The starting design was a 126-residue nanobody, modelled with its CDR3 loop lying along a largely hydrophobic patch around the active site of thioredoxin from Oscillatoriales.

Target sequence: MTANPIDLTTESFKSEVIESTDPVLVDFFAPWCGPCRVMNPLVATIAQDYAGVLKVAKLNVDDAPAIASQYKITAIPSLLVFRNGEVIEHLPGLISQAKLKERLQSLGLAPTALV

Starting nanobody: QVQLQESGGGLVQAGGSLRLSCAASGGTFVIGLMAWFRQAPGKAREFAAGITWGLGRIDYEDSVKGRFTISRDNAKNTMYLQMNSLKPEDTAVYYCAASLMVMLGGKLKESDVAYWGKGTQVTVSS

This is the structural model for those sequences.
């Protein structure tokens, strides 16, 4: 089963992120941002590898500036991990897949075992 | 991996001008922002000027505003710092810096720099 990152809107953020029963990784980005585009395949891979244990979503800061401001997003790309409606990790800037997996492991999150 | 190479430093009399260059190579598509930091003798390294790679948004430290101009040449992956009306206080090692993020507000912090150049000495004599 293929899992893809969810495209968030201002209207869907509460239900998809805050009210989620799973932890949520949110990629704050903009289409004009070079390192954000470089991060896209990484985010897609994480969505696949963590299917069933981590929801992965993307938020375009141009489309939802109030949410970006609420979470004090001053640089993009920024990855935030939410658990029970609260931010438990904030990773600014482009990072490697290995580094991101290390940070997720430190939060108690591991890739889904192959089925 | 990004490599950064500065050039254009040297000795100049107060009131004079210099133009610094920083050539970026190796995977430069990951760069979100490039900046100049400077370190005066006995002081911490401080942000001087920055430019968002792609969009061209520019920030300056207050003491250089109006005297320094940052620019870029995307075809050459090169950032420039035109320094005019130089003062002895501008004496420092100038470092090229690159980050893997774009700032939506505020200036790049030293801790957010991913790649540094080796630095180029600027000496302004009175």
């Amino acid at each position: 089963m293929t899992a893809n990152p969810i495209d968030l809107t201002t209207e869907s953020f509460k239900s998809e992120v805050i009210e989620s029963t799973d932890p949520v990784l949110v990629d704050f980005f903009a289409p004009w941002c070079g390192p954000c585009r470089v991060m896209n395949p990484l985010v897609a891979t994480i969505a696949q590898d963590y299917a069933g244990v981590l929801k992965v979503a993307k938020l375009n800061v141009d489309d939802a500036p109030a949410i970006a401001s609420q979470y004090k997003i001053t640089a993009i790309p920024s990855l935030l991990v939410f658990r029970n409606g609260e931010v438990i990790e904030h990773l600014p800037g482009l990072i490697s897949q290995a580094k991101l997996k290390e940070r997720l492991q430190s939060l108690g999150l591991a890739p889904t075992a192959l089925v | 991996q990004v490599q950064l190479q500065e050039s254009g430093g040297g000795l100049v009399q107060a009131g004079g001008s210099l133009r610094l260059s920083c050539a970026a190579s190796g995977g430069t598509f990951v760069i979100g922002l490039m900046a100049w930091f400077r370190q005066a003798p006995g002081k911490a390294r401080e942000f001087a000027a920055g430019i968002t790679w792609g969009l061209g948004r520019i920030d300056y430290e207050d003491s250089v505003k109006g005297r320094f101009t940052i620019s870029r040449d995307n075809a050459k992956n090169t950032m420039y710092l035109q320094m005019n009306s130089l003062k002895p206080e501008d004496t420092a090692v100038y470092y090229c810096a690159a980050s893997l993020m774009v700032m939506l507000g505020g200036k790049l912090k030293e801790s957010d720099v991913a790649y540094w150049g080796k630095g180029t000495q600027v000496t302004v004599s009175s």

Numbering runs sequentially along each chain and follows no antibody scheme. In CDR3, Leu100, Val102 and Leu104 made backbone-to-backbone hydrogen bonds with the target's Leu94, Ile76 and Thr74, respectively, and their side chains, along with Met101, rested on the surrounding surface. From CDR1, Phe29 met target Val38 and Val30 met target Leu94, while Leu55 in CDR2 leaned on target Trp32.

All structures and outcomes here came from computation, and none was measured. Each mutant was built on the best design so far, called the reference, and compared with it.

The first mutant swapped glycine 32 to leucine, leucine 55 to valine and glycine 105 to asparagine. The glycines had grazed target Pro35 and Thr74, respectively, and Leu55 had rested on target Trp32. With these swaps, the nanobody ended up with far worse predicted binding. It could no longer be placed reliably. Crowding at binder position 32 was one possible cause, but no swap was isolated.

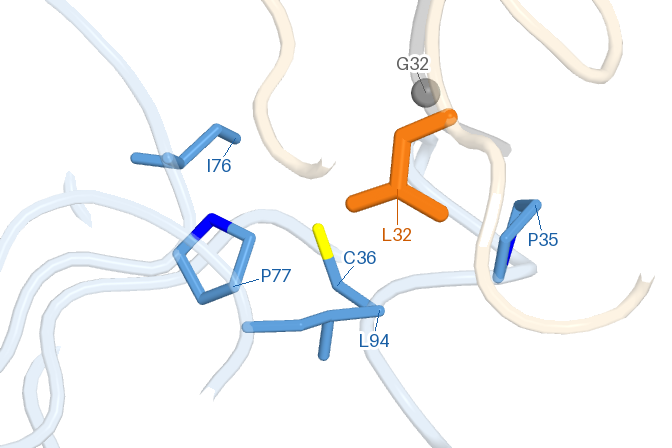
Glycine 32 to leucine near target Pro35, Cys36 and Leu94, with the old side chain in gray, the new one in orange and target residues in blue. The close-ups each come from a single predicted structure, whose polar contacts are dashed; some don't hold up in repeat predictions, and the text doesn't count them.

Next came methionine 103 to alanine and glycine 105 to leucine, both in CDR3. Each old residue had brushed target Thr74, and Met103 also reached target Ala75. Predicted affinity declined from the reference. The new residues kept those light contacts, but the hydrogen bond between binder Leu100 and target Leu94 disappeared, suggesting that the loop had shifted.

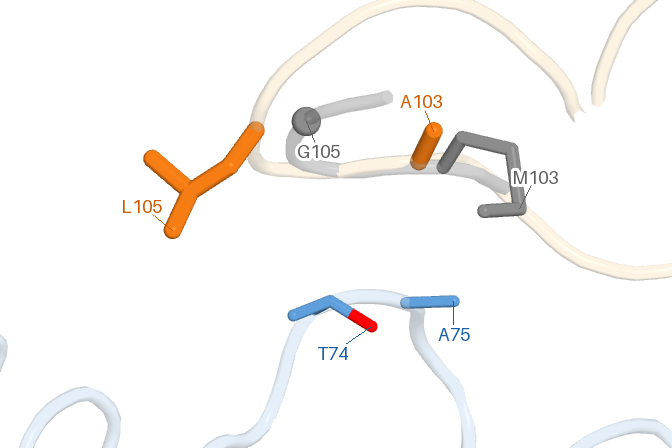
Methionine 103 to alanine and glycine 105 to leucine, beside target Thr74 and Ala75.

Another mutant combined phenylalanine 29 to methionine, glycine 32 to alanine and leucine 55 to tyrosine, at positions that had met target Val38, Pro35 (faintly) and Trp32. Against the reference, it was predicted to be a far poorer binder. No dependable arrangement emerged. It shared changes at binder positions 32 and 55 with the first mutant, hinting that at least one was sensitive.

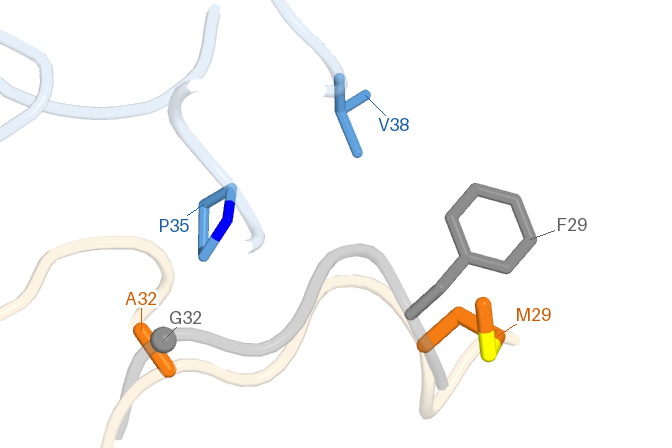
Phenylalanine 29 to methionine and glycine 32 to alanine, with target Pro35 and Val38.

Leucine 104 to asparagine was tried alone. The leucine had nestled among target Trp32, Ile73, Thr74 and Ile76. Modelled binding was much weaker than the reference's, and the complex had no convincing geometry. Asparagine is close to leucine in size, so the likely problem was a polar amide in a greasy hollow.

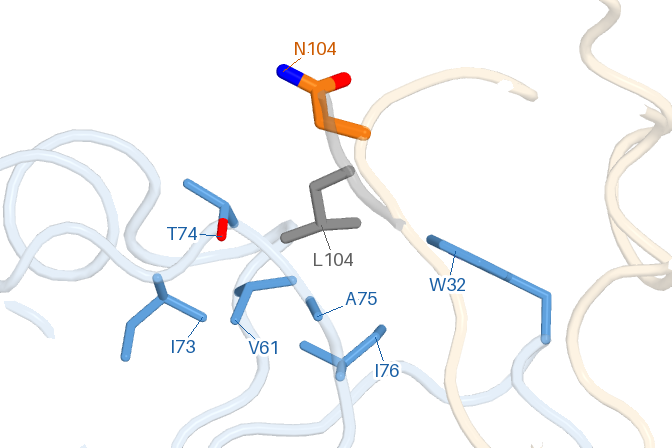
Leucine 104 to asparagine among target Trp32, Ile73, Thr74 and Ile76.

Methionine 101 to aspartate replaced a side chain lying across target Ala75, Pro92 and Gly93. The swap pushed predicted binding sharply downward and left the nanobody's position uncertain. A short, charged side chain probably could not cover that surface, and would be costly to strip of water.

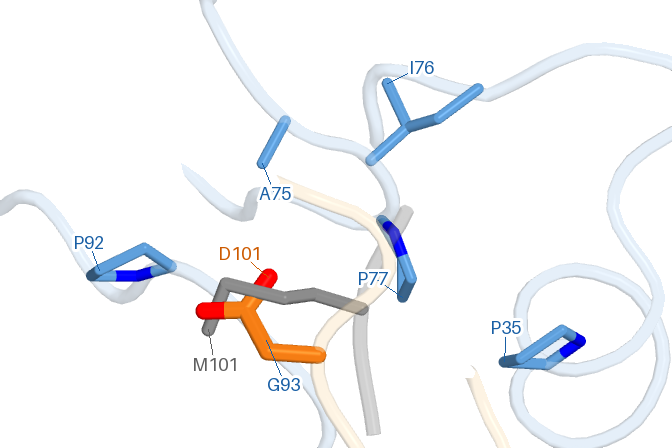
Methionine 101 to aspartate near target Ala75, Pro92 and Gly93.

Phenylalanine 29 to aspartate was paired with methionine 103 to isoleucine. Phe29 had sat against target Val38, and Met103 had skimmed target Thr74 and Ala75. The nanobody ended up binding better in the prediction, and this mutant became the reference. Both new residues kept the old contacts. Elsewhere, binder Val102 gained target Cys33, while Met101 lost target Pro92 and Leu104 lost target Trp32. Beta-branched isoleucine may have steadied the extended loop, or aspartate may have suited a partly exposed edge; neither was tested alone.

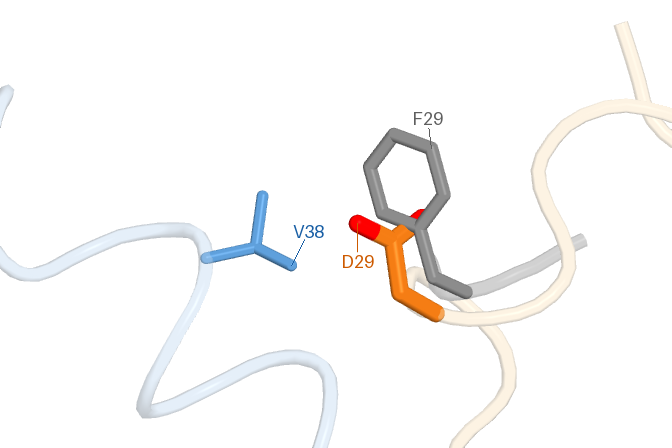
Phenylalanine 29 to aspartate beside target Val38.

On that background came valine 30 to serine, threonine 52 to serine and methionine 101 to glutamine. Val30 had pressed on target Val38 and Leu94, Thr52 in CDR2 had grazed target Trp32, and Met101 had covered target Ala75 and Gly93. Computed affinity fell below the reference. Gln101 kept its predecessor's contacts and Leu104 gained target Ala75, but Ser30 made only glancing contacts, Ser52 made no lasting ones, and Asp29 came off target Val38. Reduced hydrophobic packing was a plausible cause, though no single swap could be blamed.

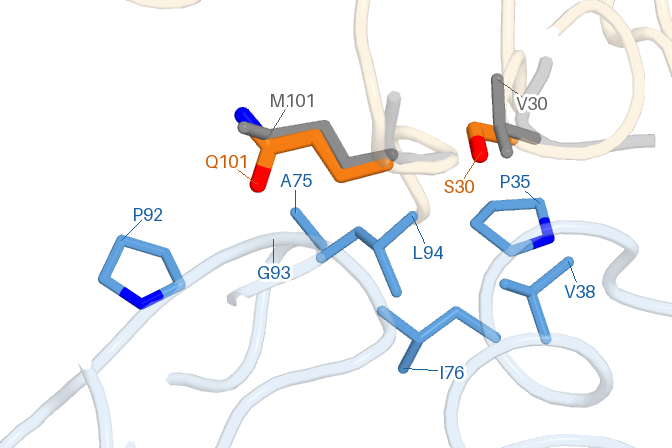
Methionine 101 to glutamine and valine 30 to serine, with target Val38, Ala75, Gly93 and Leu94.

Glycine 32 to phenylalanine, leucine 55 to arginine and leucine 104 to phenylalanine were made together. Gly32 had just reached target Pro35, Leu55 had leaned on target Trp32, and Leu104 had fitted against target Ile73, Thr74 and Ile76. Relative to the reference, the swaps were predicted to leave a much poorer binder. No trustworthy placement remained. All three residues grew, so crowding was a reasonable guess.

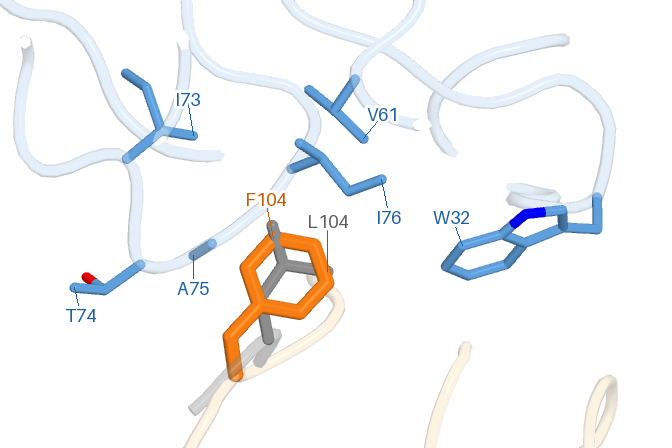
Leucine 104 to phenylalanine among target Trp32, Ile73, Thr74 and Ile76.

Tryptophan 53 to leucine changed a CDR2 residue with no persistent target contact. Mutant and reference were about equivalent in predicted binding. The leucine also stayed clear of the target, which probably explained the indifference, and the reference was unchanged.

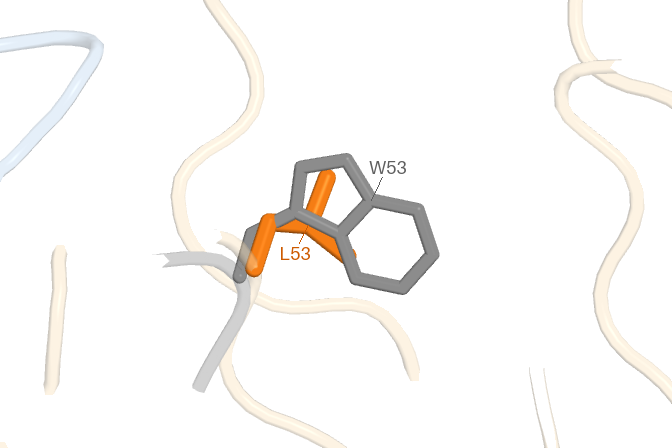
Tryptophan 53 to leucine, with no target residue near enough to draw.

Valine 30 to tyrosine came with isoleucine 103 to phenylalanine. The valine had rested on target Val38 and Leu94, and the isoleucine had brushed target Thr74 and Ala75. Together they drove modelled binding steeply downward. Tyr30 kept both contacts and Phe103 settled on target Ala75, while Asp29 lost target Val38. These modest contact changes did not explain so large a drop.

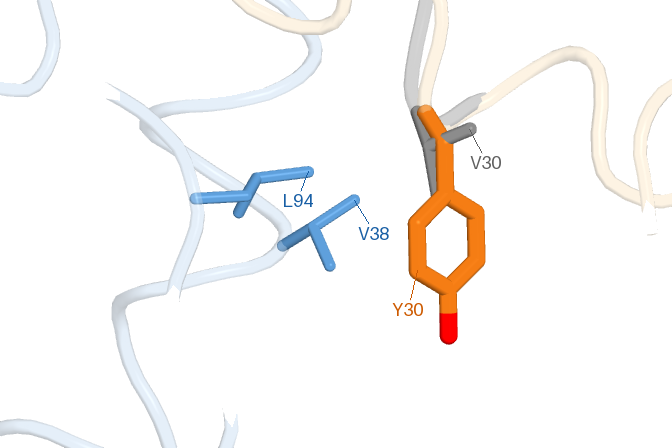
Valine 30 to tyrosine beside target Val38 and Leu94.

The next mutant carried valine 30 to serine, tryptophan 53 to leucine and, in CDR3, serine 99 to alanine. Only Val30 had touched the target steadily, at Val38 and Leu94. The nanobody came out with better predicted binding, and all three swaps entered the reference. Ser30 skimmed target Pro35, Val38 and Leu94, Leu53 grazed target Trp32, Ala99 made no regular contact, and Asp29 lost target Val38. The contacts offered no clear reason for the gain. The result did suggest that Ser30 alone had not caused the decline seen with Ser52 and Gln101.

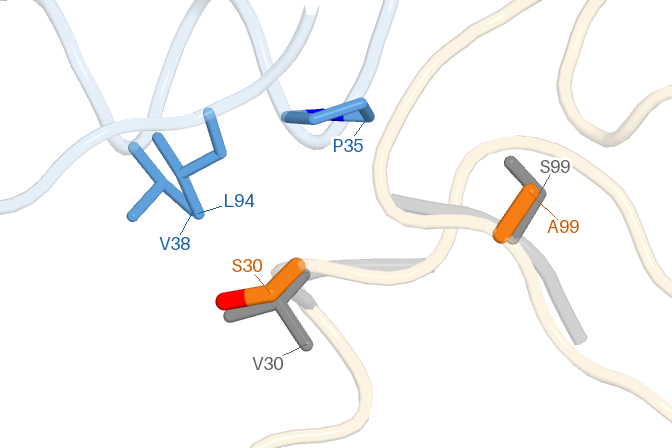
Valine 30 to serine and serine 99 to alanine, with target Pro35, Val38 and Leu94.

Serine 111 to glutamate altered a CDR3 position off the interface. Predicted affinity showed no real departure from the reference. The glutamate found no target partner either, presumably leaving its charge in solvent, and it was not kept.

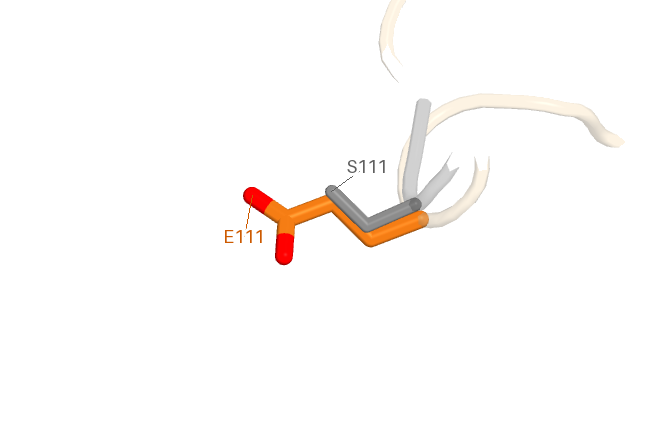
Serine 111 to glutamate, with no target residue close enough to show.

Valine 102 to leucine lengthened a side chain that had sat against target Trp32 and Ile76. Against the reference, it was predicted to make a poorer binder. The leucine kept the backbone bond to target Ile76, but its side chain now met target Trp32, Cys33 and Pro35 and no longer pressed on Ile76. The compact valine apparently fitted this spot better.

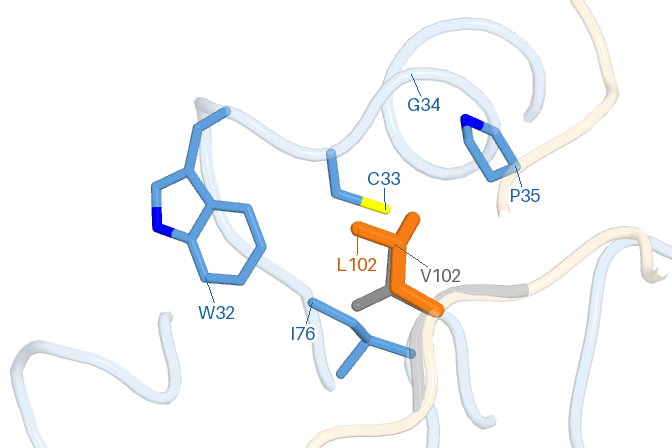
Valine 102 to leucine among target Trp32, Cys33, Pro35 and Ile76.

Lysine 107 to proline replaced a CDR3 residue that had no stable contact with the target. Computed binding was roughly level with the reference. Proline made no such contact either, and the loop seemed to tolerate its rigidity without benefit, so lysine stayed.

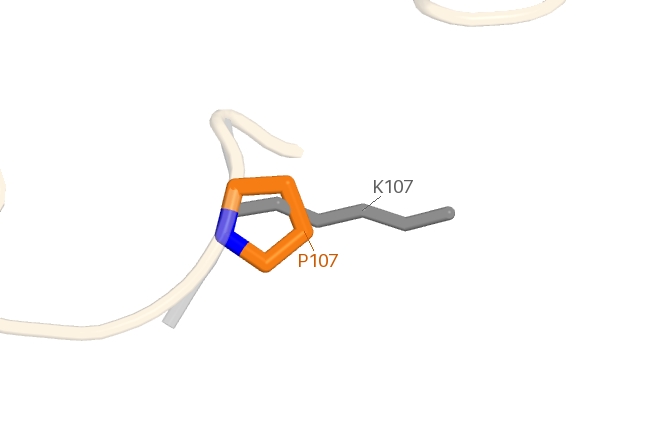
Lysine 107 to proline, with no target residue within drawing distance.

Leucine 33 to serine changed a CDR1 residue that had not engaged the target. The swap moved predicted binding upward and was kept. Ser33 likewise held no steady contact, but binder Leu104 gained packing against target Ala75. The effect was probably indirect, perhaps because a smaller side chain let CDR3 settle differently.

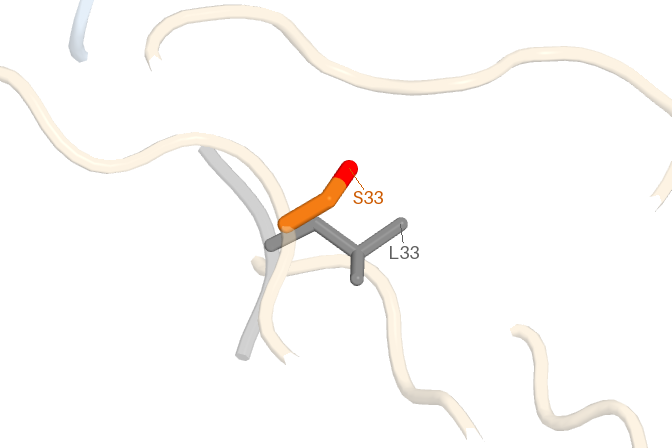
Leucine 33 to serine, with no target residue close enough to appear.

That mutant was the best design overall, with a confidently modelled interface and far better predicted binding than the start. It carried Asp29, Ser30, Ser33, Leu53, Ala99 and Ile103.

Final nanobody: QVQLQESGGGLVQAGGSLRLSCAASGGTDSIGSMAWFRQAPGKAREFAAGITLGLGRIDYEDSVKGRFTISRDNAKNTMYLQMNSLKPEDTAVYYCAAALMVILGGKLKESDVAYWGKGTQVTVSS

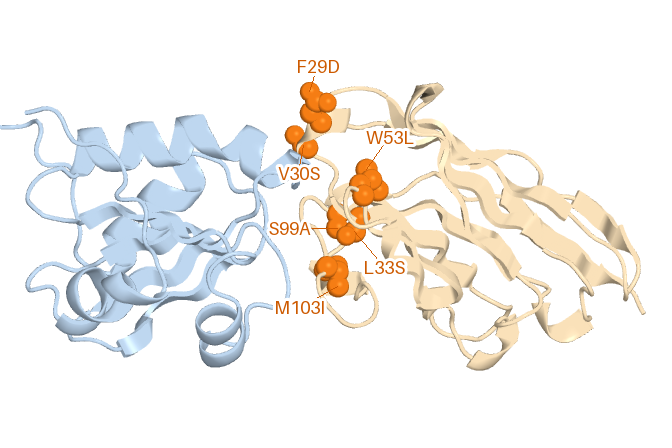
The whole final complex, with the target in pale blue, the binder in pale orange and side chains that differ from the start as orange spheres.

The predictions favored a binder that kept its CDR3 backbone bonded to target Leu94, Ile76 and Thr74, with hydrophobic side chains alongside. The interface rested on Leu100 against target Leu94, Met101 across target Ala75 and Gly93, a compact Val102 against target Trp32 and Cys33, and Leu104 against target Ile73 through Ile76. Leu55 added further cover on target Trp32.

They disfavored aspartate at binder position 101, asparagine at 104 and the longer leucine at 102. Mutants that changed Gly32 and Leu55 together, put aromatic rings at both 30 and 103, or paired Ala103 with Leu105 also fared poorly, though those swaps were never separated. The predicted gains came from leaving the hydrophobic anchors intact and adjusting the residues around them, mostly toward smaller or more polar side chains.